Student: The target is a DUF3060 domain-containing protein from Mycobacteriaceae: MAGCGQHNNGTVPSSGTSSPTPSTSSTGAQFDIGNTINYVSTGTTTTLDCGDGKSLNVGGFNNTLTVRGTCGTVSIGGGDNKITVDKIDTNINVVGSHNAITYKDGEPKVENLGTGNTINKAG

The starting nanobody is: QLQLVESGGGLVQAGGSLRLSCTASGSAVLLGWFRQGPGKEREFVAVIIVSDGSTYYVDSVKGRFTISRDNAKNTLYLQMNSLKSEDTAVYYCAALRFTNAELVVYWGKGTRVTVSS

In silico complex, binder last:
């Protein structure tokens, strides 16, 4: 079972000589599968970037996430997460409780399984 | 191996305890318990992050219920103490997997818990 995990080799795609992304000491677990950002952690504050249409899966608790760009589908599993997203195009799926999701733009379909979740469009 | 099989439900007096079990594969990112009481919608109870063991509970069960996992047996547990009549429900084991686009939830068939006063 060691080494189990589908994981994109896609760090920053690079053509020619470019500065590598500085090594971060972040303990948050971000990994990408296909055109989807996966973020699994507890008690973190960070910024994520969907770019132009990536989907975002969040798992965990007590995270405060600022999400730039346009996300396709945003799915949250867990609790007490506070997530602000620039734009969501397709769906929001929430499984858990007391998650707060605010998006500034888009008309996603909303599916909410759990209690105390707040999903609002802001201006 | 995404079959989810619950056991351990039954009839118990208020103030009593039960331990639920669920056999679940390790491919999920979150494992958890939901419940559905009579005439109510299914609601979240507790969840554990598979990768690091972090746990989270709905407020109504905090301090009374404990979720845990035995990685060697791929078994998820819910220890329920100080049971109240409002805990009466069918309890469902759930596995949450990330796909390329979304979280997908796999459900067990449920195990009934009845708390008598």
């Amino acid at each position: 079972m060691a080494g189990c995990g589908q994981h994109n080799n896609g760090t920053v795609p690079s053509s020619g000589t470019s500065s590598p992304t500085p090594s971060t000491s972040s303990t948050g677990a971000q990994f990408d599968i296909g055109n989807t950002i996966n973020y699994v952690s507890t008690g973190t504050t960070t910024t994520l970037d969907c770019g132009d249409g990536k989907s975002l899966n969040v798992g965990g608790f007590n995270n405060t996430l600022t999400v730039r760009g346009t996300c396709g589908t945003v799915s949250i599993g867990g609790g007490d997460n506070k997530i602000t997203v620039d734009k969501i195009d397709t769906n929001i799926n929430v499984v858990g409780s007391h998650n707060a999701i605010t998006y500034k733009d888009g008309e996603p379909k909303v599916e909410n399984l759990g209690t105390g979740n707040t999903i609002n469009k802001a201006g | 191996q995404l079959q989810l099989v619950e056991s351990g439900g039954g009839l118990v007096q208020a103030g009593g305890s039960l331990r639920l079990s669920c056999t679940a594969s390790g491919s999920a990112v979150l494992l958890g318990w939901f419940r559905q009481g009579p005439g109510k919608e299914r609601e979240f109870v507790a969840v554990i992050i598979v990768s690091d063991g972090s746990t989270y509970y709905v407020d109504s069960v905090k301090g009374r219920f404990t979720i845990s996992r035995d990685n060697a047996k791929n078994t998820l547990y819910l220890q329920m103490n100080s049971l109240k009549s409002e805990d009466t429900a069918v309890y469902y084991c759930a596995a949450l997997r990330f796909t390329n686009a979304e979280l997908v939830v796999y459900w067990g068939k449920g195990t009934r818990v009845t708390v008598s006063s």

Tutor: The structures and binding effects, however plausible, are predictions rather than measurements.

Student: The binder's Ile49 rests on target Gly60 and Phe61, its Asn100 has a backbone hydrogen bond to Thr36, its Glu102 only grazes the target, and its Leu103 lies on Ser75 and Ile76. Is binding impaired by Ile49Leu + Asn100Gly + Glu102Arg + Leu103Val?

Tutor: Not at all; predicted binding is greatly enhanced, and this becomes the baseline. The binder shifts, putting Leu49 on target Val40, Ser41 and Thr42. Gly100 and Arg102 form backbone hydrogen bonds with target Asn57, and Val103 covers Asn57, Ser75 and Ile76. The binder's loop probably fits these strands better, but this variant cannot tell us which swap matters.

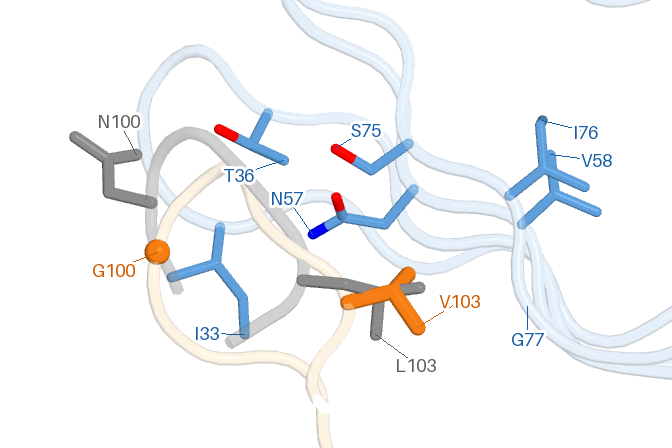
Leu103Val and Asn100Gly, with old side chains in gray, new ones in orange, and target residues including Thr36, Asn57 and Ser75 in blue. Each close-up shows one of several predicted models, with close polar atoms joined by dashes; the text counts only contacts that most of the models share.

Student: Gly100 now bonds to target Asn57, and Val103 touches it too. What's the verdict on Gly100Glu + Val103Gly?

Tutor: Unfavourable, with weaker predicted binding, so the baseline stays. The pose moves: Glu100 meets target Ile33 and Thr36, while Gly103 makes backbone bonds to Asn57 and Ser75. Losing either valine's packing or the flexibility at 100 could be responsible.

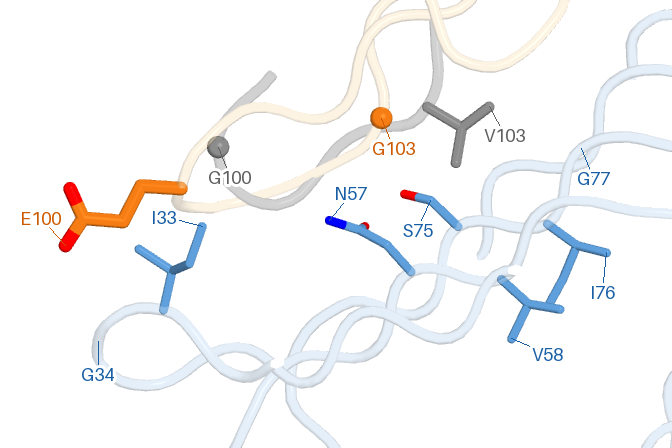
Val103Gly and Gly100Glu beside target Ile33, Asn57, Ser75 and Ile76.

Student: The binder's Leu30 sits on target Val40, Gly59 and Gly60, and its Phe98 on Phe31, Asn38, Val40 and Asn57 through Gly59. Say we engineer in Leu30Tyr + Phe98Tyr. Gain, loss, or no real change?

Tutor: A large predicted loss, with no reliable bound arrangement to inspect. Tyrosine may be too bulky at 30, or may bury an unpartnered hydroxyl at 98.

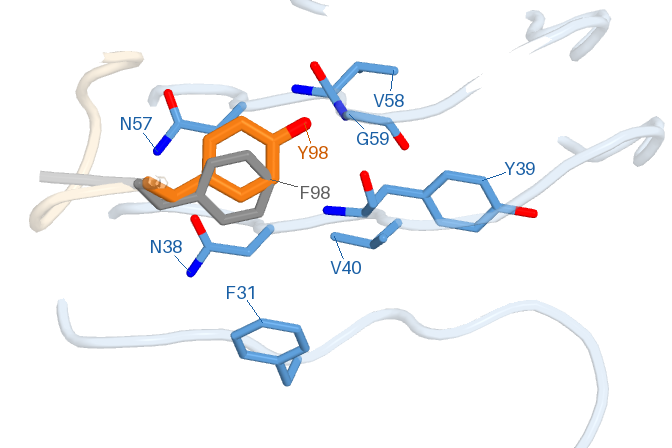
Phe98Tyr overlaid on the baseline pose, with target Phe31, Asn38, Val40 and Asn57.

Student: The binder's Ser54 only brushes target Thr42, while Phe98 has that broad patch. So if I introduce Ser54Ile + Phe98Ser, does binding go down?

Tutor: Yes, it is predicted to drop sharply, and the binder can't be placed with confidence. I suspect the missing ring, since a small polar serine cannot cover the same surface, though this pair alone doesn't establish that.

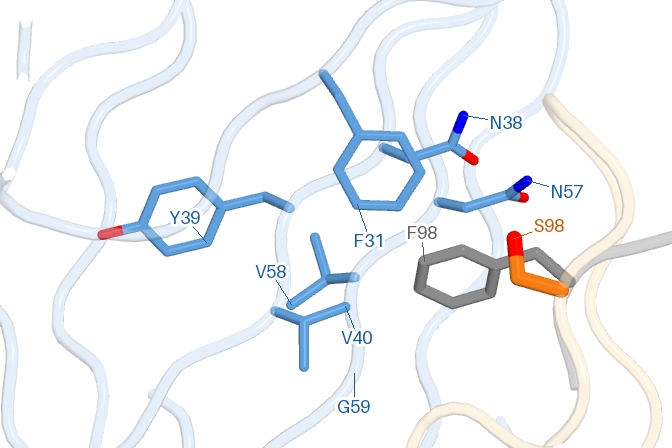
Phe98Ser overlaid on the baseline pose, with target Phe31, Val40 and Val58.

Student: Is Leu30Asn, which replaces the leucine over target Val40, Gly59 and Gly60, bad news for binding?

Tutor: Yes, very bad news in the prediction, and no dependable pose emerges. Valine and glycines offer no polar side chains to repay asparagine for shedding its water, which probably explains why leucine suits them better.

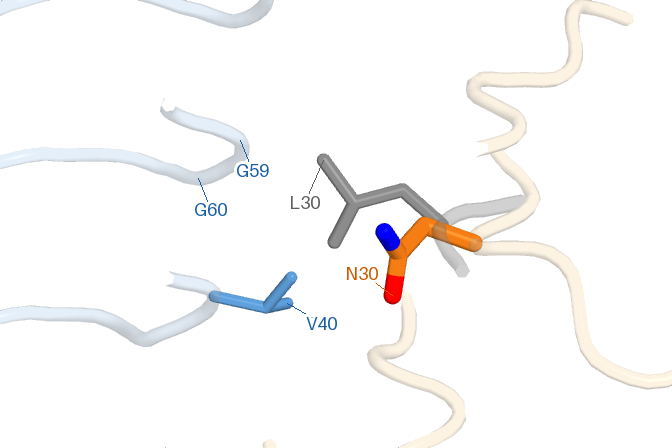
Leu30Asn overlaid on the baseline pose, with target Val40, Gly59 and Gly60.

Student: The binder's Val47 touches target Phe61, and its Leu49 lies along Val40 to Thr42. Is binding impaired by Val47His + Leu49Trp?

Tutor: Yes, predicted binding is severely impaired, and the placement is uncertain. Both swaps put rings where smaller aliphatic side chains fit, so crowding at either site is plausible.

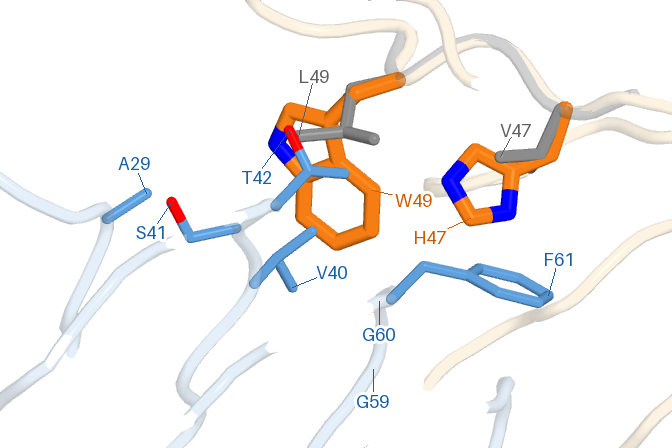
Leu49Trp and Val47His overlaid on the baseline pose, with target Val40, Thr42 and Phe61.

Student: The binder's Leu96 rests on target Gly77, and its Val103 on Asn57, Ser75 and Ile76. What's the verdict on Leu96Glu + Val103Ile?

Tutor: Unfavourable, with much weaker computed binding. Glu96 hydrogen-bonds to the backbone of target Gly78, and Ile103 additionally reaches Val95. Meanwhile, binder Leu30 loses target Gly59, and Phe98 loses Val58. The pair may nudge its neighbours out of place, but these contacts don't readily explain so large a drop.

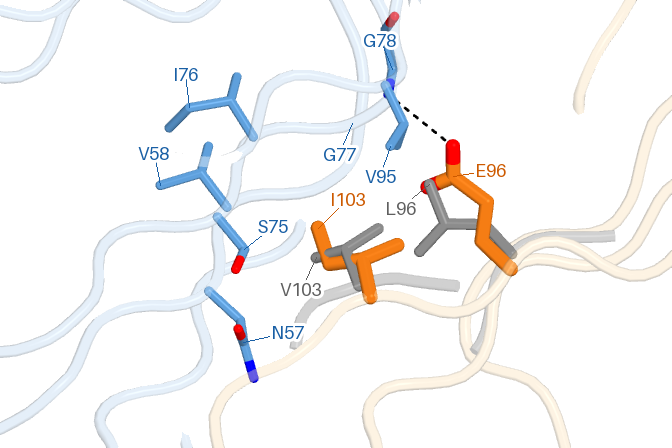
Val103Ile and Leu96Glu beside target Ser75, Gly77, Gly78 and Val95.

Student: Back to Ser54, which skims target Thr42. Say we engineer in Ser54Ile alone. Gain, loss, or no real change?

Tutor: No real change in predicted binding, so the baseline keeps serine. Ile54 finds no lasting contact, and binder Leu49 slips off target Thr42. This tolerance points to Phe98Ser as the damaging half of the earlier pair.

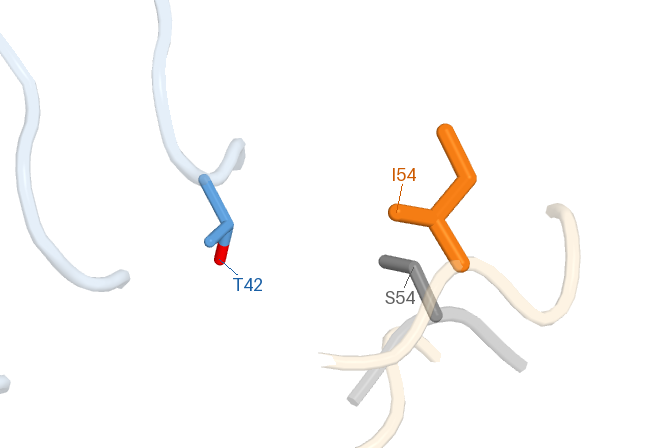
Ser54Ile beside target Thr42.

Student: The binder's Ala101 has a backbone hydrogen bond to target Ser75. So if I introduce Ala101Val, does binding go down?

Tutor: No, it is predicted to hold steady, and the swap isn't kept. Valine retains that bond and adds contact with target Ser55 and Thr73. Nonpolar bulk against these hydroxyl-bearing residues seems to earn little.

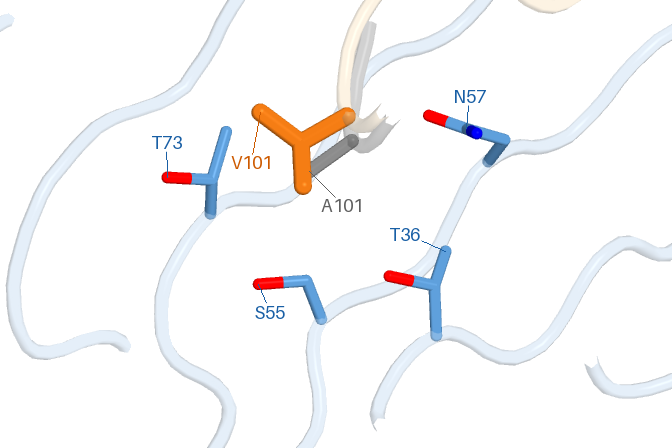
Ala101Val beside target Ser55, Asn57 and Thr73.

Student: Gly100 has its backbone bond to target Asn57. Is Gly100Asn bad news for binding?

Tutor: Yes, the modelled binding is far weaker. Asn100 loses that bond and hardly reaches target Ile33 and Thr36. The binder shifts, and its Phe44 leaves target Phe61. This single swap shows that glycine matters here, perhaps because it allows a backbone shape or close approach that asparagine and glutamate hinder.

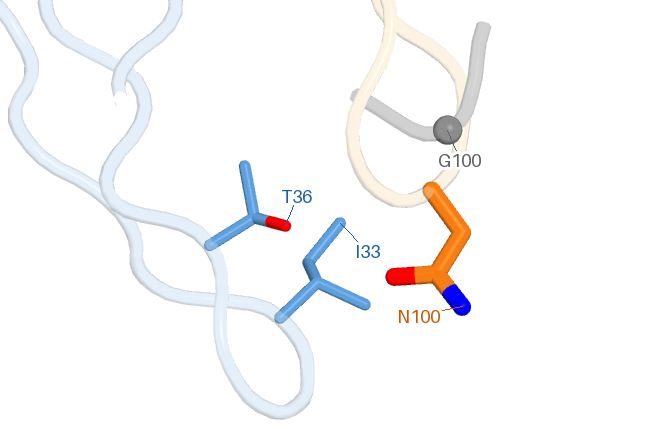
Gly100Asn beside target Ile33 and Thr36.

Student: The binder's Val47 leans on target Phe61, and its Leu96 on Gly77. Is binding impaired by Val47Ile + Leu96Asn?

Tutor: Yes, heavily, according to the prediction, which gives no trustworthy pose. Isoleucine might crowd the target's ring, or asparagine might give up leucine's packing without replacing it. We can't separate the two.

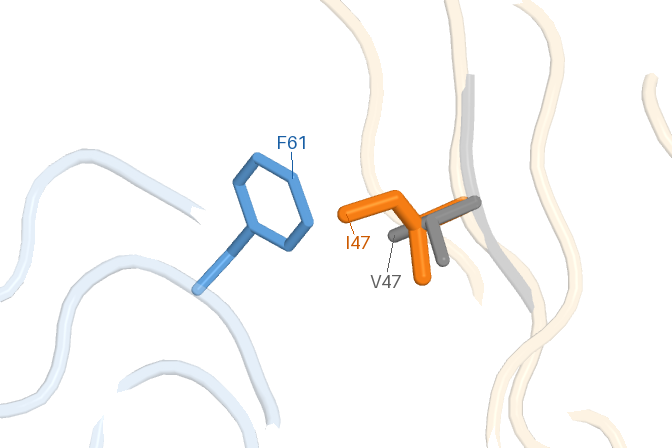
Val47Ile overlaid on the baseline pose, with target Phe61.

Student: The binder's Phe98 spans target Phe31, Asn38, Val40 and Asn57 through Gly59. What's the verdict on Phe98Met?

Tutor: Unfavourable: expected binding is far weaker, with no convincing placement. Methionine is hydrophobic too, so the patch apparently needs something more, probably the flat, rigid face of the ring.

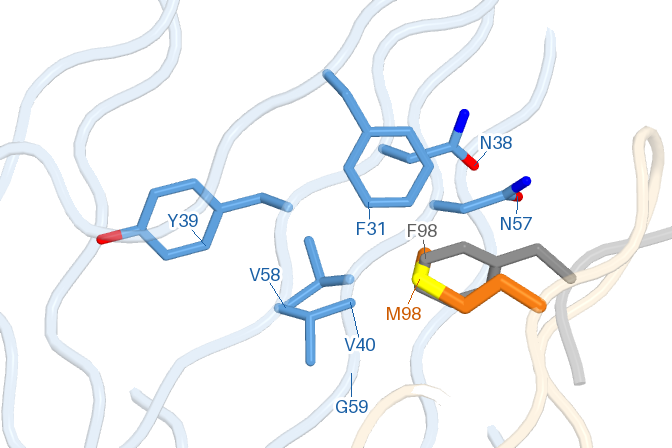
Phe98Met beside target Phe31, Asn38, Val40 and Asn57.

Student: The binder's Tyr56 touches target Phe61 and Asn62, its Leu96 touches Gly77, its Arg102 bonds to Asn57, and its Val105 meets Val95. Say we engineer in Tyr56Arg + Leu96Arg + Arg102Lys + Val105Pro. Gain, loss, or no real change?

Tutor: A large predicted loss, leaving the bound structure unsettled. Two packing residues become long and charged, and proline may distort the loop, but no one swap can be blamed.

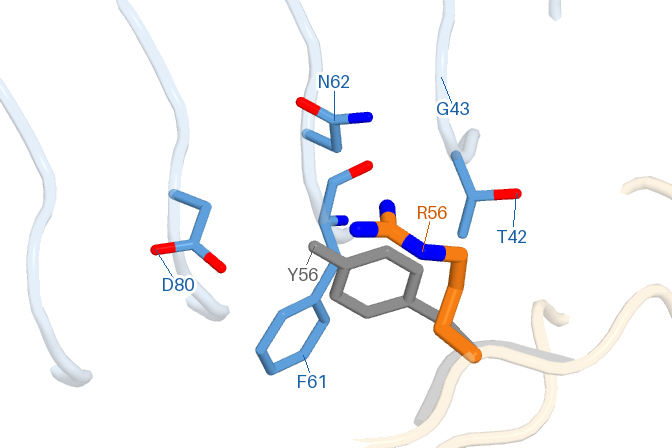
Tyr56Arg overlaid on the baseline pose, with target Thr42, Phe61 and Asn62.

Student: Leu96 still sits on target Gly77, and Ala101 has its backbone bond to target Ser75. So if I introduce Leu96Glu + Ala101Gln, does binding go down?

Tutor: No, predicted binding goes up, and both swaps enter the baseline. Glu96 stays against target Gly77 and hydrogen-bonds to the backbones of Gly60 and Gly78, while Gln101 hydrogen-bonds to Ser55. Binder Phe98 also gains target Tyr39, and Val103 gains a backbone bond to Ser75, although Val105 leaves Val95. Glycine-rich loops can expose backbone NH groups that suit a carboxylate, and an amide pairs well with serine, so either swap may help. Since Glu96 is acceptable here, its earlier poor showing may stem from Ile103 or from that particular pairing.

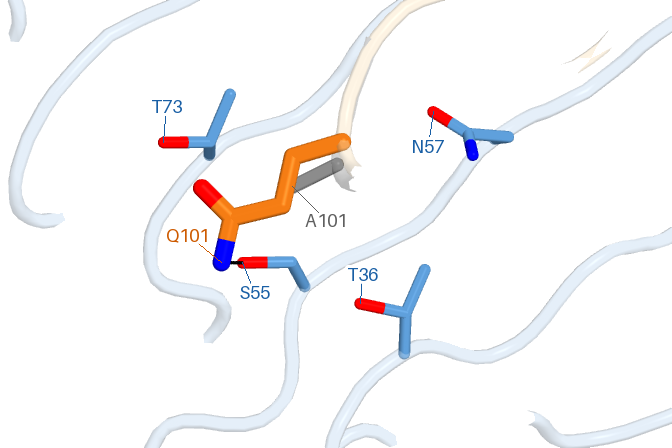
Ala101Gln beside target Thr36, Ser55, Asn57 and Thr73.

Student: The patch under the binder's Phe98 now includes target Tyr39. Is Phe98Leu bad news for binding?

Tutor: Yes, the computed binding falls a long way. Leucine holds on to only target Phe31 and Asn38, and binder Val103 loses target Ile76. A smaller, branched side chain seems unable to span the strands as phenylalanine does.

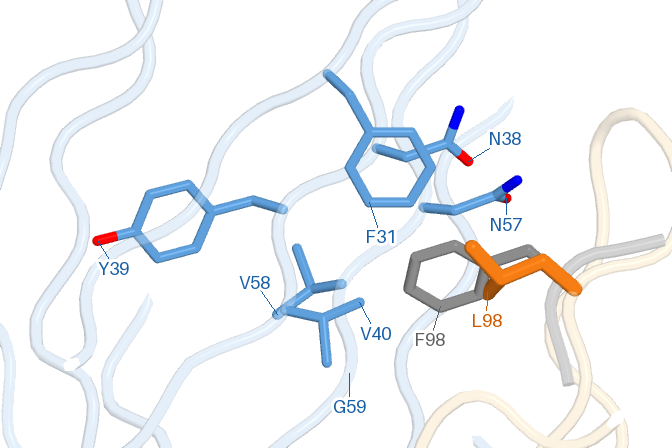
Phe98Leu beside target Phe31, Asn38, Tyr39 and Val40.

Student: In this baseline, Leu49 contacts target Val40 and Ser41. Is binding impaired by Leu49Ile?

Tutor: Not at all; it's predicted to be enhanced, and the swap is kept. Ile49 retains both contacts and adds target Thr42, so branching nearer the backbone may fit this strand better. The starting design has isoleucine here too, but facing target Gly60 and Phe61. A swap that arrives in a successful group need not be the best choice for its own position.

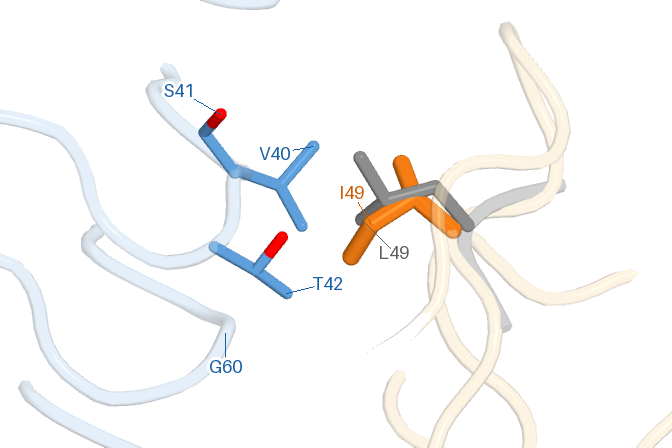
Leu49Ile beside target Val40, Ser41 and Thr42.

Student: Which variant ranks highest overall?

Tutor: That one, with far better predicted binding than the start. It differs from the start by Leu96Glu + Asn100Gly + Ala101Gln + Glu102Arg + Leu103Val, and its interface is confidently modelled.

Its sequence is: QLQLVESGGGLVQAGGSLRLSCTASGSAVLLGWFRQGPGKEREFVAVIIVSDGSTYYVDSVKGRFTISRDNAKNTLYLQMNSLKSEDTAVYYCAAERFTGQRVVVYWGKGTRVTVSS

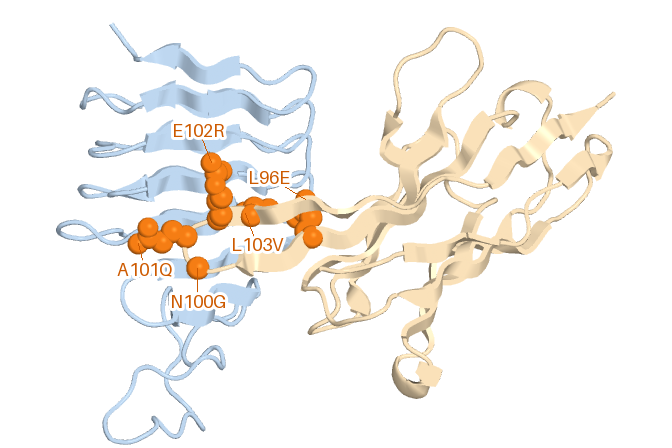
The whole final complex, with the target pale blue, the binder pale orange, and side chains that differ from the start as orange spheres.

Student: So what does this target want from a binder?

Tutor: The predictions favour a hydrophobic centre around target Val40. The clearest preference is for phenylalanine at binder position 98, reaching from target Phe31 across to Asn57 through Gly59. Beside it, binder Leu30 covers target Val40 and Gly60, and Ile49 follows Val40 to Thr42. The binder's Phe34, Phe44, Val47 and Tyr56 gather around target Phe61, though their separate contributions are unresolved.

Around that centre, the predictions favour close fit and matched hydrogen bonds: glycine at 100 bonding to target Asn57, a compact valine at 103 against Ser75 to Gly77, and Glu96 together with Gln101, reaching the target's glycine loops and Ser55 respectively. Binder Arg102 adds a backbone bond to target Asn57 and a salt bridge to Glu111.

They argue against replacing Phe98, even with leucine or methionine, and against asparagine at 30 or 100. Larger side chains at 47 and a ring at 49 look risky, as does resizing Val103, though that evidence comes only from combined swaps. Extra nonpolar bulk at 54 or 101 brings no predicted benefit.